# Mutations at the interface of an antibody Fv with Skp

The target was the bacterial chaperone Skp: MIVLMQVWGMLAGMTSALADEQGAALSRIGFVDIPYLIDRAPQALEAEQRLETEFAPRQSELELQRAQLAELTARLADASLELQEVEITQLDRETRGLERRIKRNEQDFREELNIQKNNEFKNVRILVLEAIAQFGKQQDYDLIVSDGVLFANKRIDVTERILESLVRENSRLKSAN

The starting design was an antibody Fv: VH: QVQLQESGPGLVKPSETLSLTCTVSGFVVQIYDSHWVRQAPGKGLEWLGVIYGDLNTIYNTPFTSRLTISVDTSKNQFSLKLSSVTAADTAVYYCARAHMRVIDHWGQGTLVTVSS VL: EIVLTQSPDFQSVTPKEKVTITCRASQSIGHALHWYQQKPDQSPKLLIKHISDLQSGIPSRFSGSGSGTDFTLTINSLEAEDAATYYCQQSYRSILTFGQGTKLEIK

Predicted structure:
């Protein structure tokens, strides 16, 4: 008798707990536009500014080298200068040397910019994904989707709310430094 | 200040290659996406293609066999070549910069007329 | 290919009135919808990116709204200088497309 009543009480408790979870089992689904977040996030703007700060002076140096090459090439072609054979040989050697340096420097610039741009935006993507996950946990979302969505009501679009958290986190990190 | 300026011949003969250069200032061309857009007289905007900082290109479907977009890193320039032109290619050609897939700056445009 | 259909093609408008231009995409494009203004004999100019993000230097009488496939550009009090052709443009796919344009004229 007592054992049966305790078993019934345990089953009733388990049933009540299951019903409570079913009754609260309305899914909270959010939609997020990740490309939009990456474009608007202050962390992405700062990554782009770091790229400009590093590579703009190097672009200017490449432009200067190209102008120097054009000057040397023009001097070689200018018969009115009446250059001596030794001067022509020296100028030709200097021109070819600069041309090789420009080609090497252009290749290095392209490769380094590509690597650093990829690293910068990989880091931004990681921060965006972390902000989405943190938002979902803190706001009790069951699922947040981004890709392959054909339709989402505006009320489930959490993009702007996650952007706000990215802005706050960026401000916090700048203050801590 | 971000600026873009198109340059090239304003007149091109049929069957020849249309060649334009965009000179940019105030930004590093390879950090952004570089676009070409054209507009036939009295018509709307027609997107031609893009070159990305990694030098990959995407061309609009009608132009895939005739269009080449390239970058000259040392001059901070990008260019357009459109082969086998006809009168239908007469248009104002714009170069443009995109940031995060959004075109945010346009050149002044240059009219290219295809005529004998 | 994502087709953008603007409405109307042409509108003659009295100054200070509210103007609404619509853009409908052939599929959902998320927030990847942008608006450009082109005055006669000028280059296009970015007005609004990502549906509603007004660009610096653009008057606050311009606004954008919409979602998914249906988007709207609104000019709350038309000024004479707003006479132009307006284009929507999508960046959802690698191949970009423009709407056919909406020409606004002043009565």
């Amino acid at each position: 008798m007592i054992v049966l009543m305790q078993v019934w009480g345990m089953l009733a408790g388990m049933t009540s707990a299951l019903a409570d979870e079913q009754g609260a089992a309305l899914s909270r689904i959010g939609f997020v536009d990740i490309p939009y977040l990456i474009d608007r996030a202050p962390q992405a703007l700062e990554a782009e500014q770091r790229l400009e700060t590093e590579f703009a002076p190097r672009q200017s140096e490449l432009e200067l080298q190209r102008a120097q090459l054009a000057e040397l090439t023009a001097r070689l072609a200018d018969a009115s200068l009446e250059l001596q054979e030794v001067e022509i040989t020296q100028l030709d050697r200097e021109t070819r040397g600069l041309e090789r340096r420009i080609k090497r420097n252009e290749q290095d610039f392209r490769e380094e910019l590509n690597i650093q741009k990829n690293n910068e935006f990989k880091n931004v993507r990681i921060l965006v994904l972390e902000a989405i996950a943190q938002f979902g946990k803190q706001q009790d979302y069951d699922l947040i989707v981004s890709d392959g969505v054909l339709f989402a009501n505006k009320r489930i679009d959490v993009t702007e709310r996650i952007l706000e958290s990215l802005v706050r986190e960026n401000s916090r990190l700048k203050s801590a430094n | 200040q971000v600026q873009l300026q198109e340059s090239g011949p304003g007149l091109v003969k049929p069957s020849e290659t249309l060649s334009l250069t965009c000179t940019v200032s105030g930004f590093v061309v390879q950090i952004y996406d570089s676009h070409w857009v054209r507009q036939a007289p009295g018509k709307g905007l027609e997107w031609l293609g893009v070159i990305y900082g990694d030098l990959n290109t995407i061309y609009n479907t009608p132009f895939t066999s005739r269009l080449t977009i390239s970058v000259d890193t040392s001059k901070n320039q990008f260019s357009l070549k459109l082969s086998s032109v006809t009168a239908a290619d007469t248009a104002v050609y714009y170069c443009a910069r995109a940031h995060m897939r959004v075109i945010d700056h346009w050149g002044q445009g240059t009219l290219v007329t295809v005529s004998s | 290919e994502i087709v953008l259909t603007q409405s109307p093609d042409f509108q003659s408008v009295t100054p200070k009135e509210k103007v609404t231009i619509t853009c409908r995409a052939s599929q959902s494009i998320g927030h990847a919808l942008h608006w450009y203004q082109q005055k006669p004999d000028q280059s296009p100019k970015l007005l609004i990116k990502h549906i509603s993000d007004l660009q610096s230097g653009i008057p606050s009488r311009f606004s954008g709204s919409g979602s998914g496939t249906d988007f709207t550009l609104t000019i709350n009090s038309l000024e004479a200088e707003d006479a132009a052709t307006y284009y929507c443009q999508q960046s959802y796919r690698s191949i970009l497309t423009f709407g056919q344009g909406t020409k606004l004229e002043i009565k």

The structures were modelled, and computation alone decided whether a mutation strengthened, weakened or maintained binding. Antibody residues carry the prefix H: (heavy) or L: (light) and are numbered sequentially along each chain. Residues without a prefix belong to Skp.

The site was mostly helical. CDR-H1 lay against the acidic E48 and E52 and the hydrophobic L51, F109 and L113, while CDR-H3 reached D39, E48 and F121. Framework residues H:D72 to H:N76 sat by Q59, R66 and E106, and the light chain covered D33, Y36, D39 and R40.

## The light-chain loops and CDR-H3

L:H31R, in CDR-L1, greatly reduced predicted binding relative to the starting design. The histidine had hydrogen-bonded to D33 through both backbone and side chain while resting against Y36. Arginine kept the Y36 contact but left D33 for salt bridges with D157 and E160, which apparently did not make up for the loss.

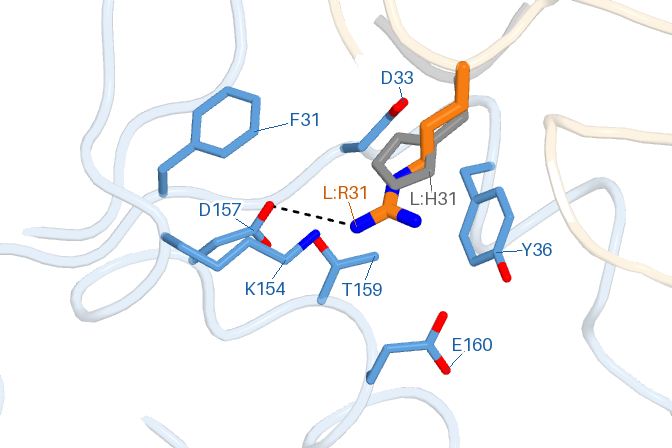
L:H31R is shown near D33, Y36, D157 and E160, with the old side chain gray, the new one orange and Skp residues blue. Throughout, dashed lines are the polar contacts of just the one model drawn; only those that persist from model to model count as bonds in the text.

H:H99G + L:H31F was also predicted to diminish binding sharply. In CDR-H3, glycine removed the side chain that had hydrogen-bonded to E48, and in CDR-L1, phenylalanine offered no polar group to D33. The variant could not be placed reliably on Skp, so its contacts were unknown, and neither mutation could be blamed alone.

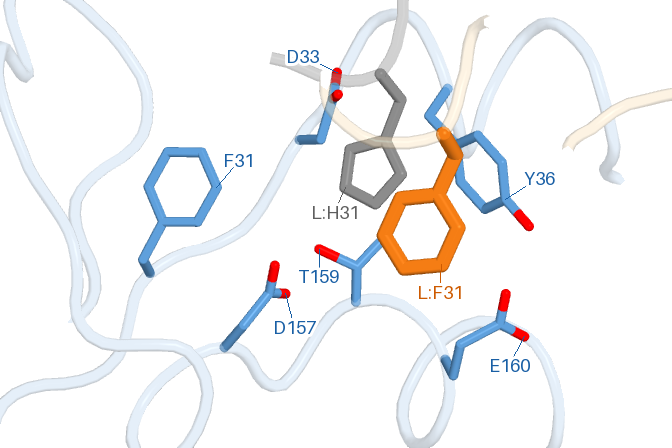
L:H31F is shown with D33, Y36 and T159.

With L:G30H + L:D53W, predicted binding fell far below that of the start. L:G30 in CDR-L1 had only grazed D33, whereas L:D53 in CDR-L2 had formed a salt bridge with R40. Losing that charge pair and adding two bulky rings were both plausible causes, but the modelled complex was too uncertain to distinguish them.

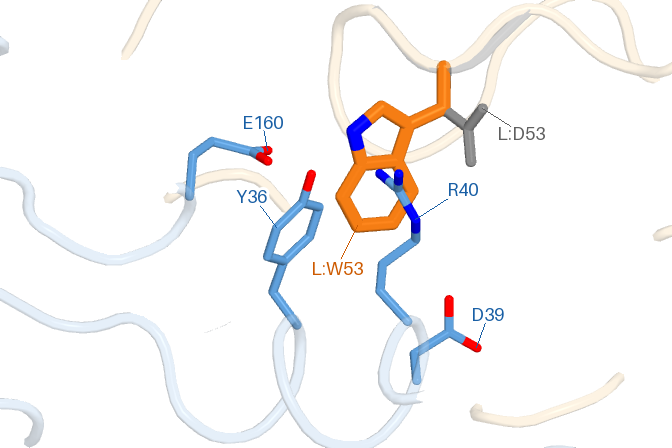
L:D53W is overlaid on the earlier design's pose, beside Y36, D39 and R40.

H:R101S, in CDR-H3, improved predicted binding and was carried forward in the best design so far. Neither arginine nor serine made a lasting contact with Skp, so the contacts did not explain the gain. An indirect effect on the shape of the loop was one possibility.

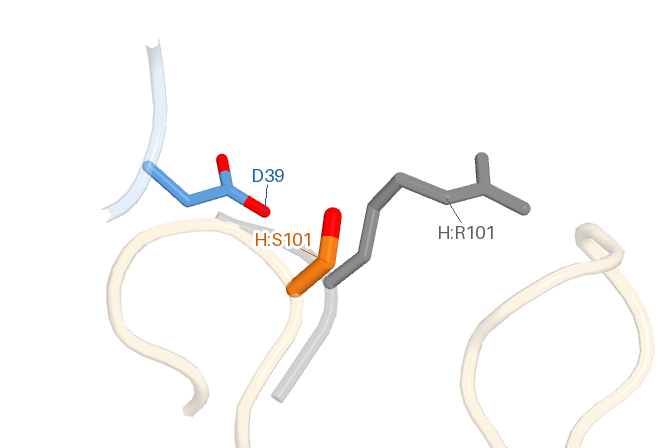
H:R101S is shown with D39.

On this new background, L:G30P + L:D53W greatly reduced predicted binding and gave no dependable model of the complex. Proline would restrict the backbone near D33, and tryptophan could not reproduce the salt bridge with R40. Suspicion fell on L:D53W because both variants containing it fared poorly, although both had also replaced L:G30.

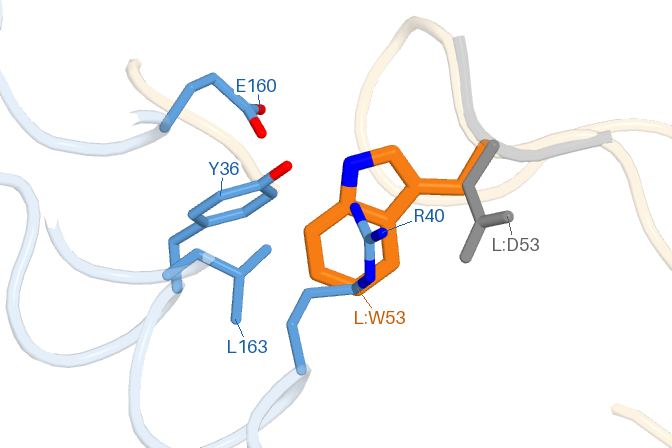
L:D53W is overlaid on the earlier design's pose, near Y36, R40, E160 and L163.

## The heavy-chain loops against the helices

H:Q30L + H:M100L was predicted to boost binding, and both mutations joined H:R101S in the best design so far. In CDR-H1, leucine kept the glutamine's contact with R110 and added F109. In CDR-H3, methionine had touched D39 and F121, whereas leucine lay against L45, E48 and F121. Each leucine thus gained a nonpolar partner, suggesting better hydrophobic packing, but their separate contributions were not resolved.

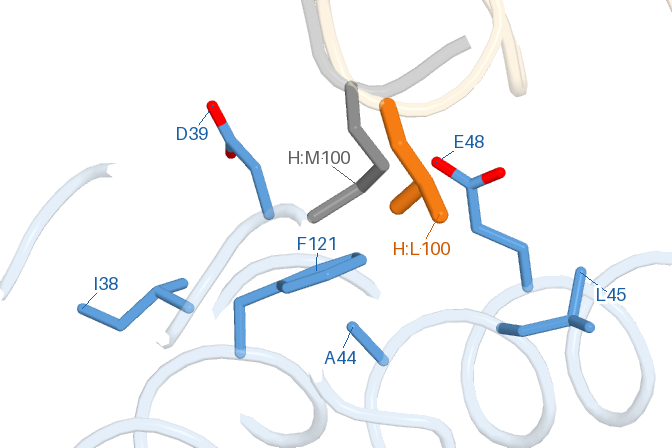
H:M100L is shown among D39, A44, L45, E48 and F121.

A large reduction in predicted binding followed H:L30I + H:L55Y. Isoleucine added L113 to the contacts with F109 and R110, and the CDR-H2 tyrosine leaned on R110, which H:L55 had scarcely reached. However, the framework lost the H:D72 salt bridge to R66, the H:T73 hydrogen bond to R110 and the backbone hydrogen bond between H:S74 and E63. The new side chains may have shifted the heavy chain, gaining local packing at the framework's expense.

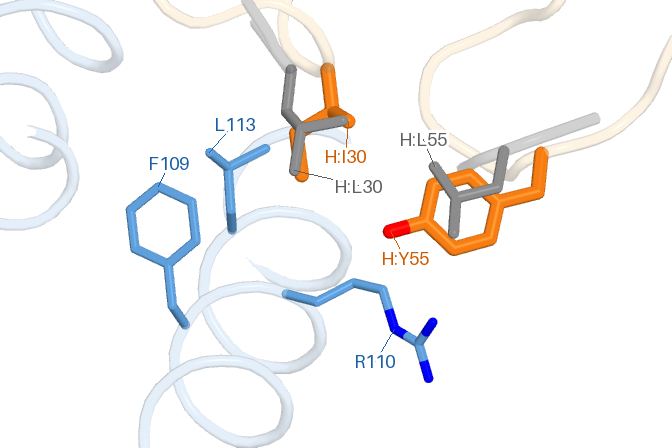
H:L30I and H:L55Y are shown with F109, R110 and L113.

## Polar contacts with D33, R40 and E48

L:H31W + L:D53A reduced predicted binding. Tryptophan still lay against D33 and Y36, but hydrogen-bonded to D157 in place of D33. Alanine gave up the salt bridge with R40 and nearly all contact with it. Either loss could have accounted for the result.

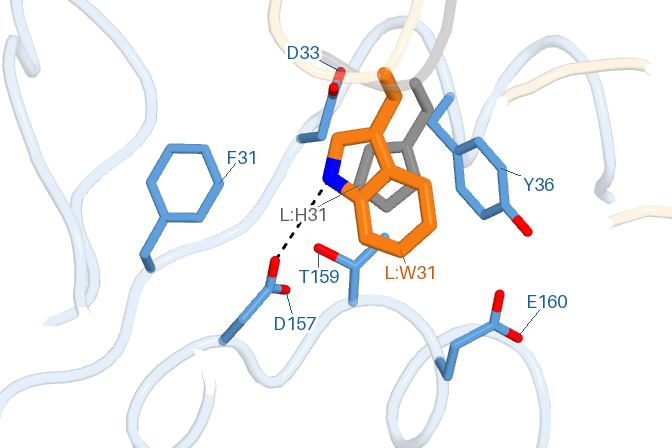
L:H31W is shown with D33, Y36 and D157.

Predicted binding was improved by H:H99S, which was added to the best design so far. Serine preserved the histidine's hydrogen bond to E48, and the backbone of neighbouring H:L100 gained one to the same residue. The smaller side chain probably let CDR-H3 settle more closely around this carboxylate.

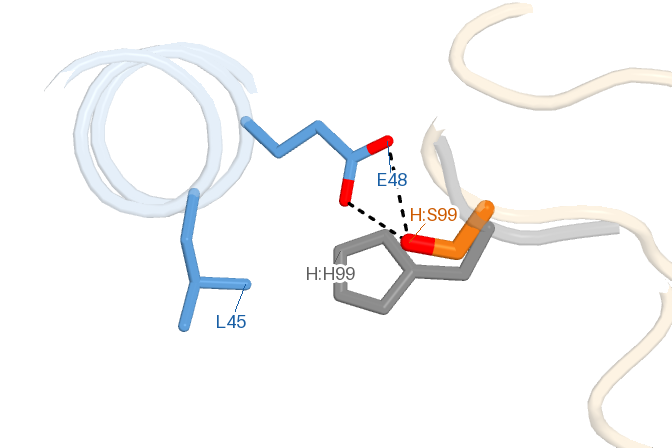
H:H99S is shown beside L45 and E48.

## CDR-H1 and the light-chain histidines

H:V28Y, in CDR-H1, was predicted to diminish binding severely. Valine had fitted among E52, A56, Q59 and F109, with its backbone hydrogen-bonded to E52. Tyrosine lost that bond and the F109 contact, while H:S74 lost its backbone bond to E63 and its packing against E106. The ring seemed too large for the space, displacing the framework as well as the loop.

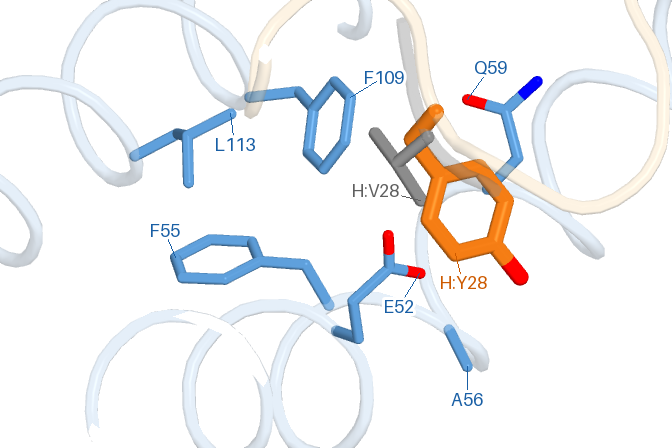
H:V28Y is shown among E52, A56, Q59 and F109.

L:H50W, in CDR-L2, left predicted binding essentially unchanged and was not retained. Tryptophan kept the contacts with Y36 and R40 and extended to D39, which also gained a hydrogen bond from H:S101. The position appeared to have room for a larger ring, though the extra contacts brought no clear benefit.

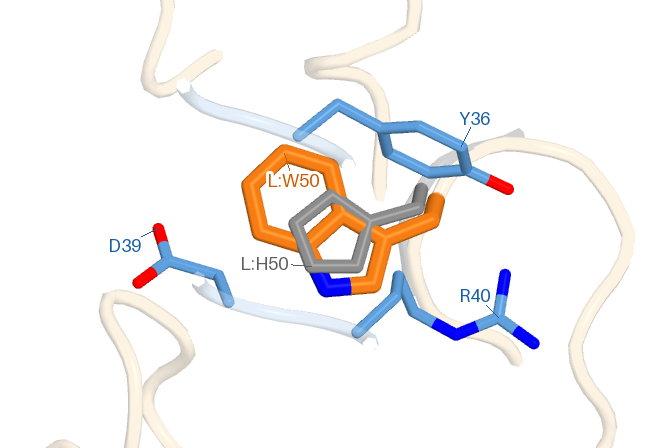
L:H50W is shown with Y36, D39 and R40.

L:H31R, now made in the best design so far, had little effect on predicted binding, and histidine was kept. Arginine preserved the packing against Y36 and T159 and formed salt bridges with D33, D157 and E160. In the starting design, the same mutation had abandoned D33 and been very costly. Keeping a polar link to D33 may explain why it was tolerated here.

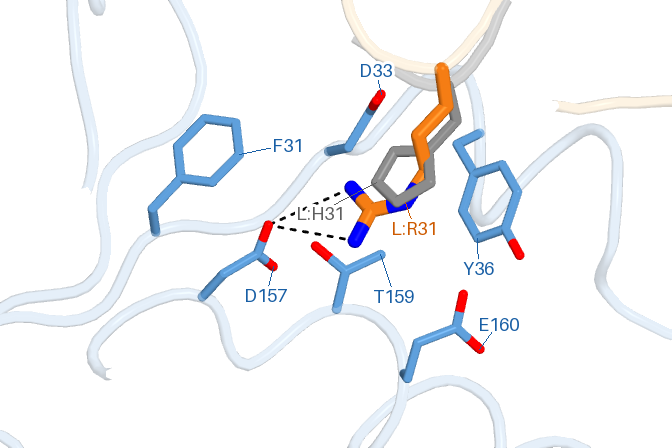
L:H31R is shown with D33, Y36, D157, T159 and E160.

With H:Y32H, in CDR-H1, predicted binding stayed about level, and the mutation was not carried forward. Histidine no longer packed against E52 but still hydrogen-bonded to it and rested on E48, so the smaller ring appeared to do much the same job.

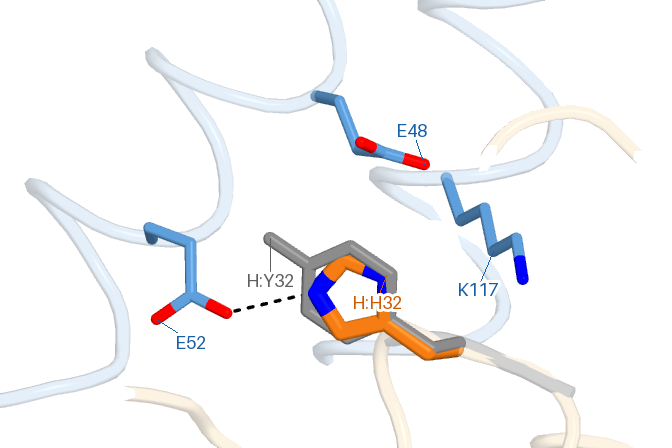
H:Y32H is shown with E48, E52 and K117.

H:Y32F likewise left predicted binding about unchanged, so tyrosine remained. Phenylalanine lay against E48 and E52 but lacked the hydroxyl to bond with E52. Elsewhere, H:S101 gained a hydrogen bond to D39 and H:L100 lost its backbone bond to E48. Together, the two variants at this position suggested that a ring against E48 mattered more than the hydroxyl.

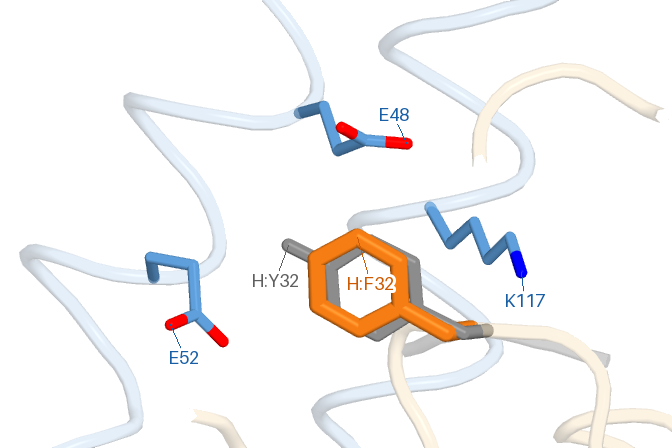
H:Y32F is shown with E48, E52 and K117.

## The whole interface

The best design overall carried H:Q30L + H:H99S + H:M100L + H:R101S, with the light chain unaltered. Its predicted binding was greatly improved over the start, and its interface was modelled with confidence.

Its sequence was: VH: QVQLQESGPGLVKPSETLSLTCTVSGFVVLIYDSHWVRQAPGKGLEWLGVIYGDLNTIYNTPFTSRLTISVDTSKNQFSLKLSSVTAADTAVYYCARASLSVIDHWGQGTLVTVSS VL: EIVLTQSPDFQSVTPKEKVTITCRASQSIGHALHWYQQKPDQSPKLLIKHISDLQSGIPSRFSGSGSGTDFTLTINSLEAEDAATYYCQQSYRSILTFGQGTKLEIK

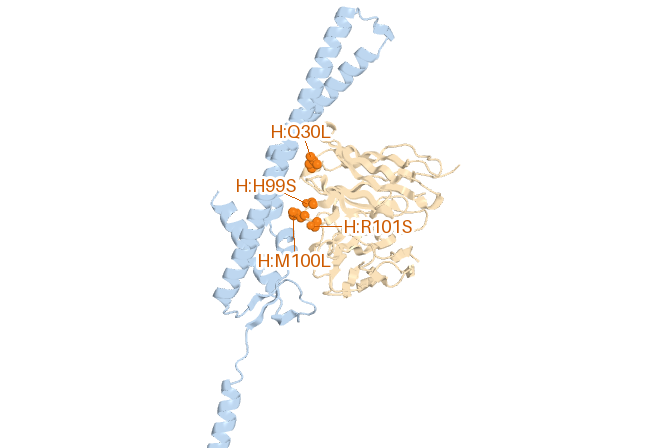
The whole final complex is shown with Skp pale blue, the Fv pale orange and the side chains that differ from the start as orange spheres.

Against the Skp helices, the predictions favored aliphatic side chains of modest size: H:V28 by A56 and F109, H:L30 on F109 and R110, and H:L100 by L45 and F121, although the two leucines were only introduced together. H:I31, which was never varied, covered L51 and L113. In CDR-H3, they favored a small hydrogen-bond donor for E48 at H:99 and serine over arginine at H:101. All the rings tried at H:32 and L:50 served about equally.

On the light chain, the predictions favored a side chain at L:31 able to keep a polar link to D33. They also pointed to keeping L:G30 and an acidic L:53 opposite R40, though only on the evidence of paired mutations. The changes to avoid were those that broke these polar links, put a bulky ring at H:28, or added loop contacts while loosening the hold of framework residues H:D72 to H:S74 on E63, R66, E106 and R110.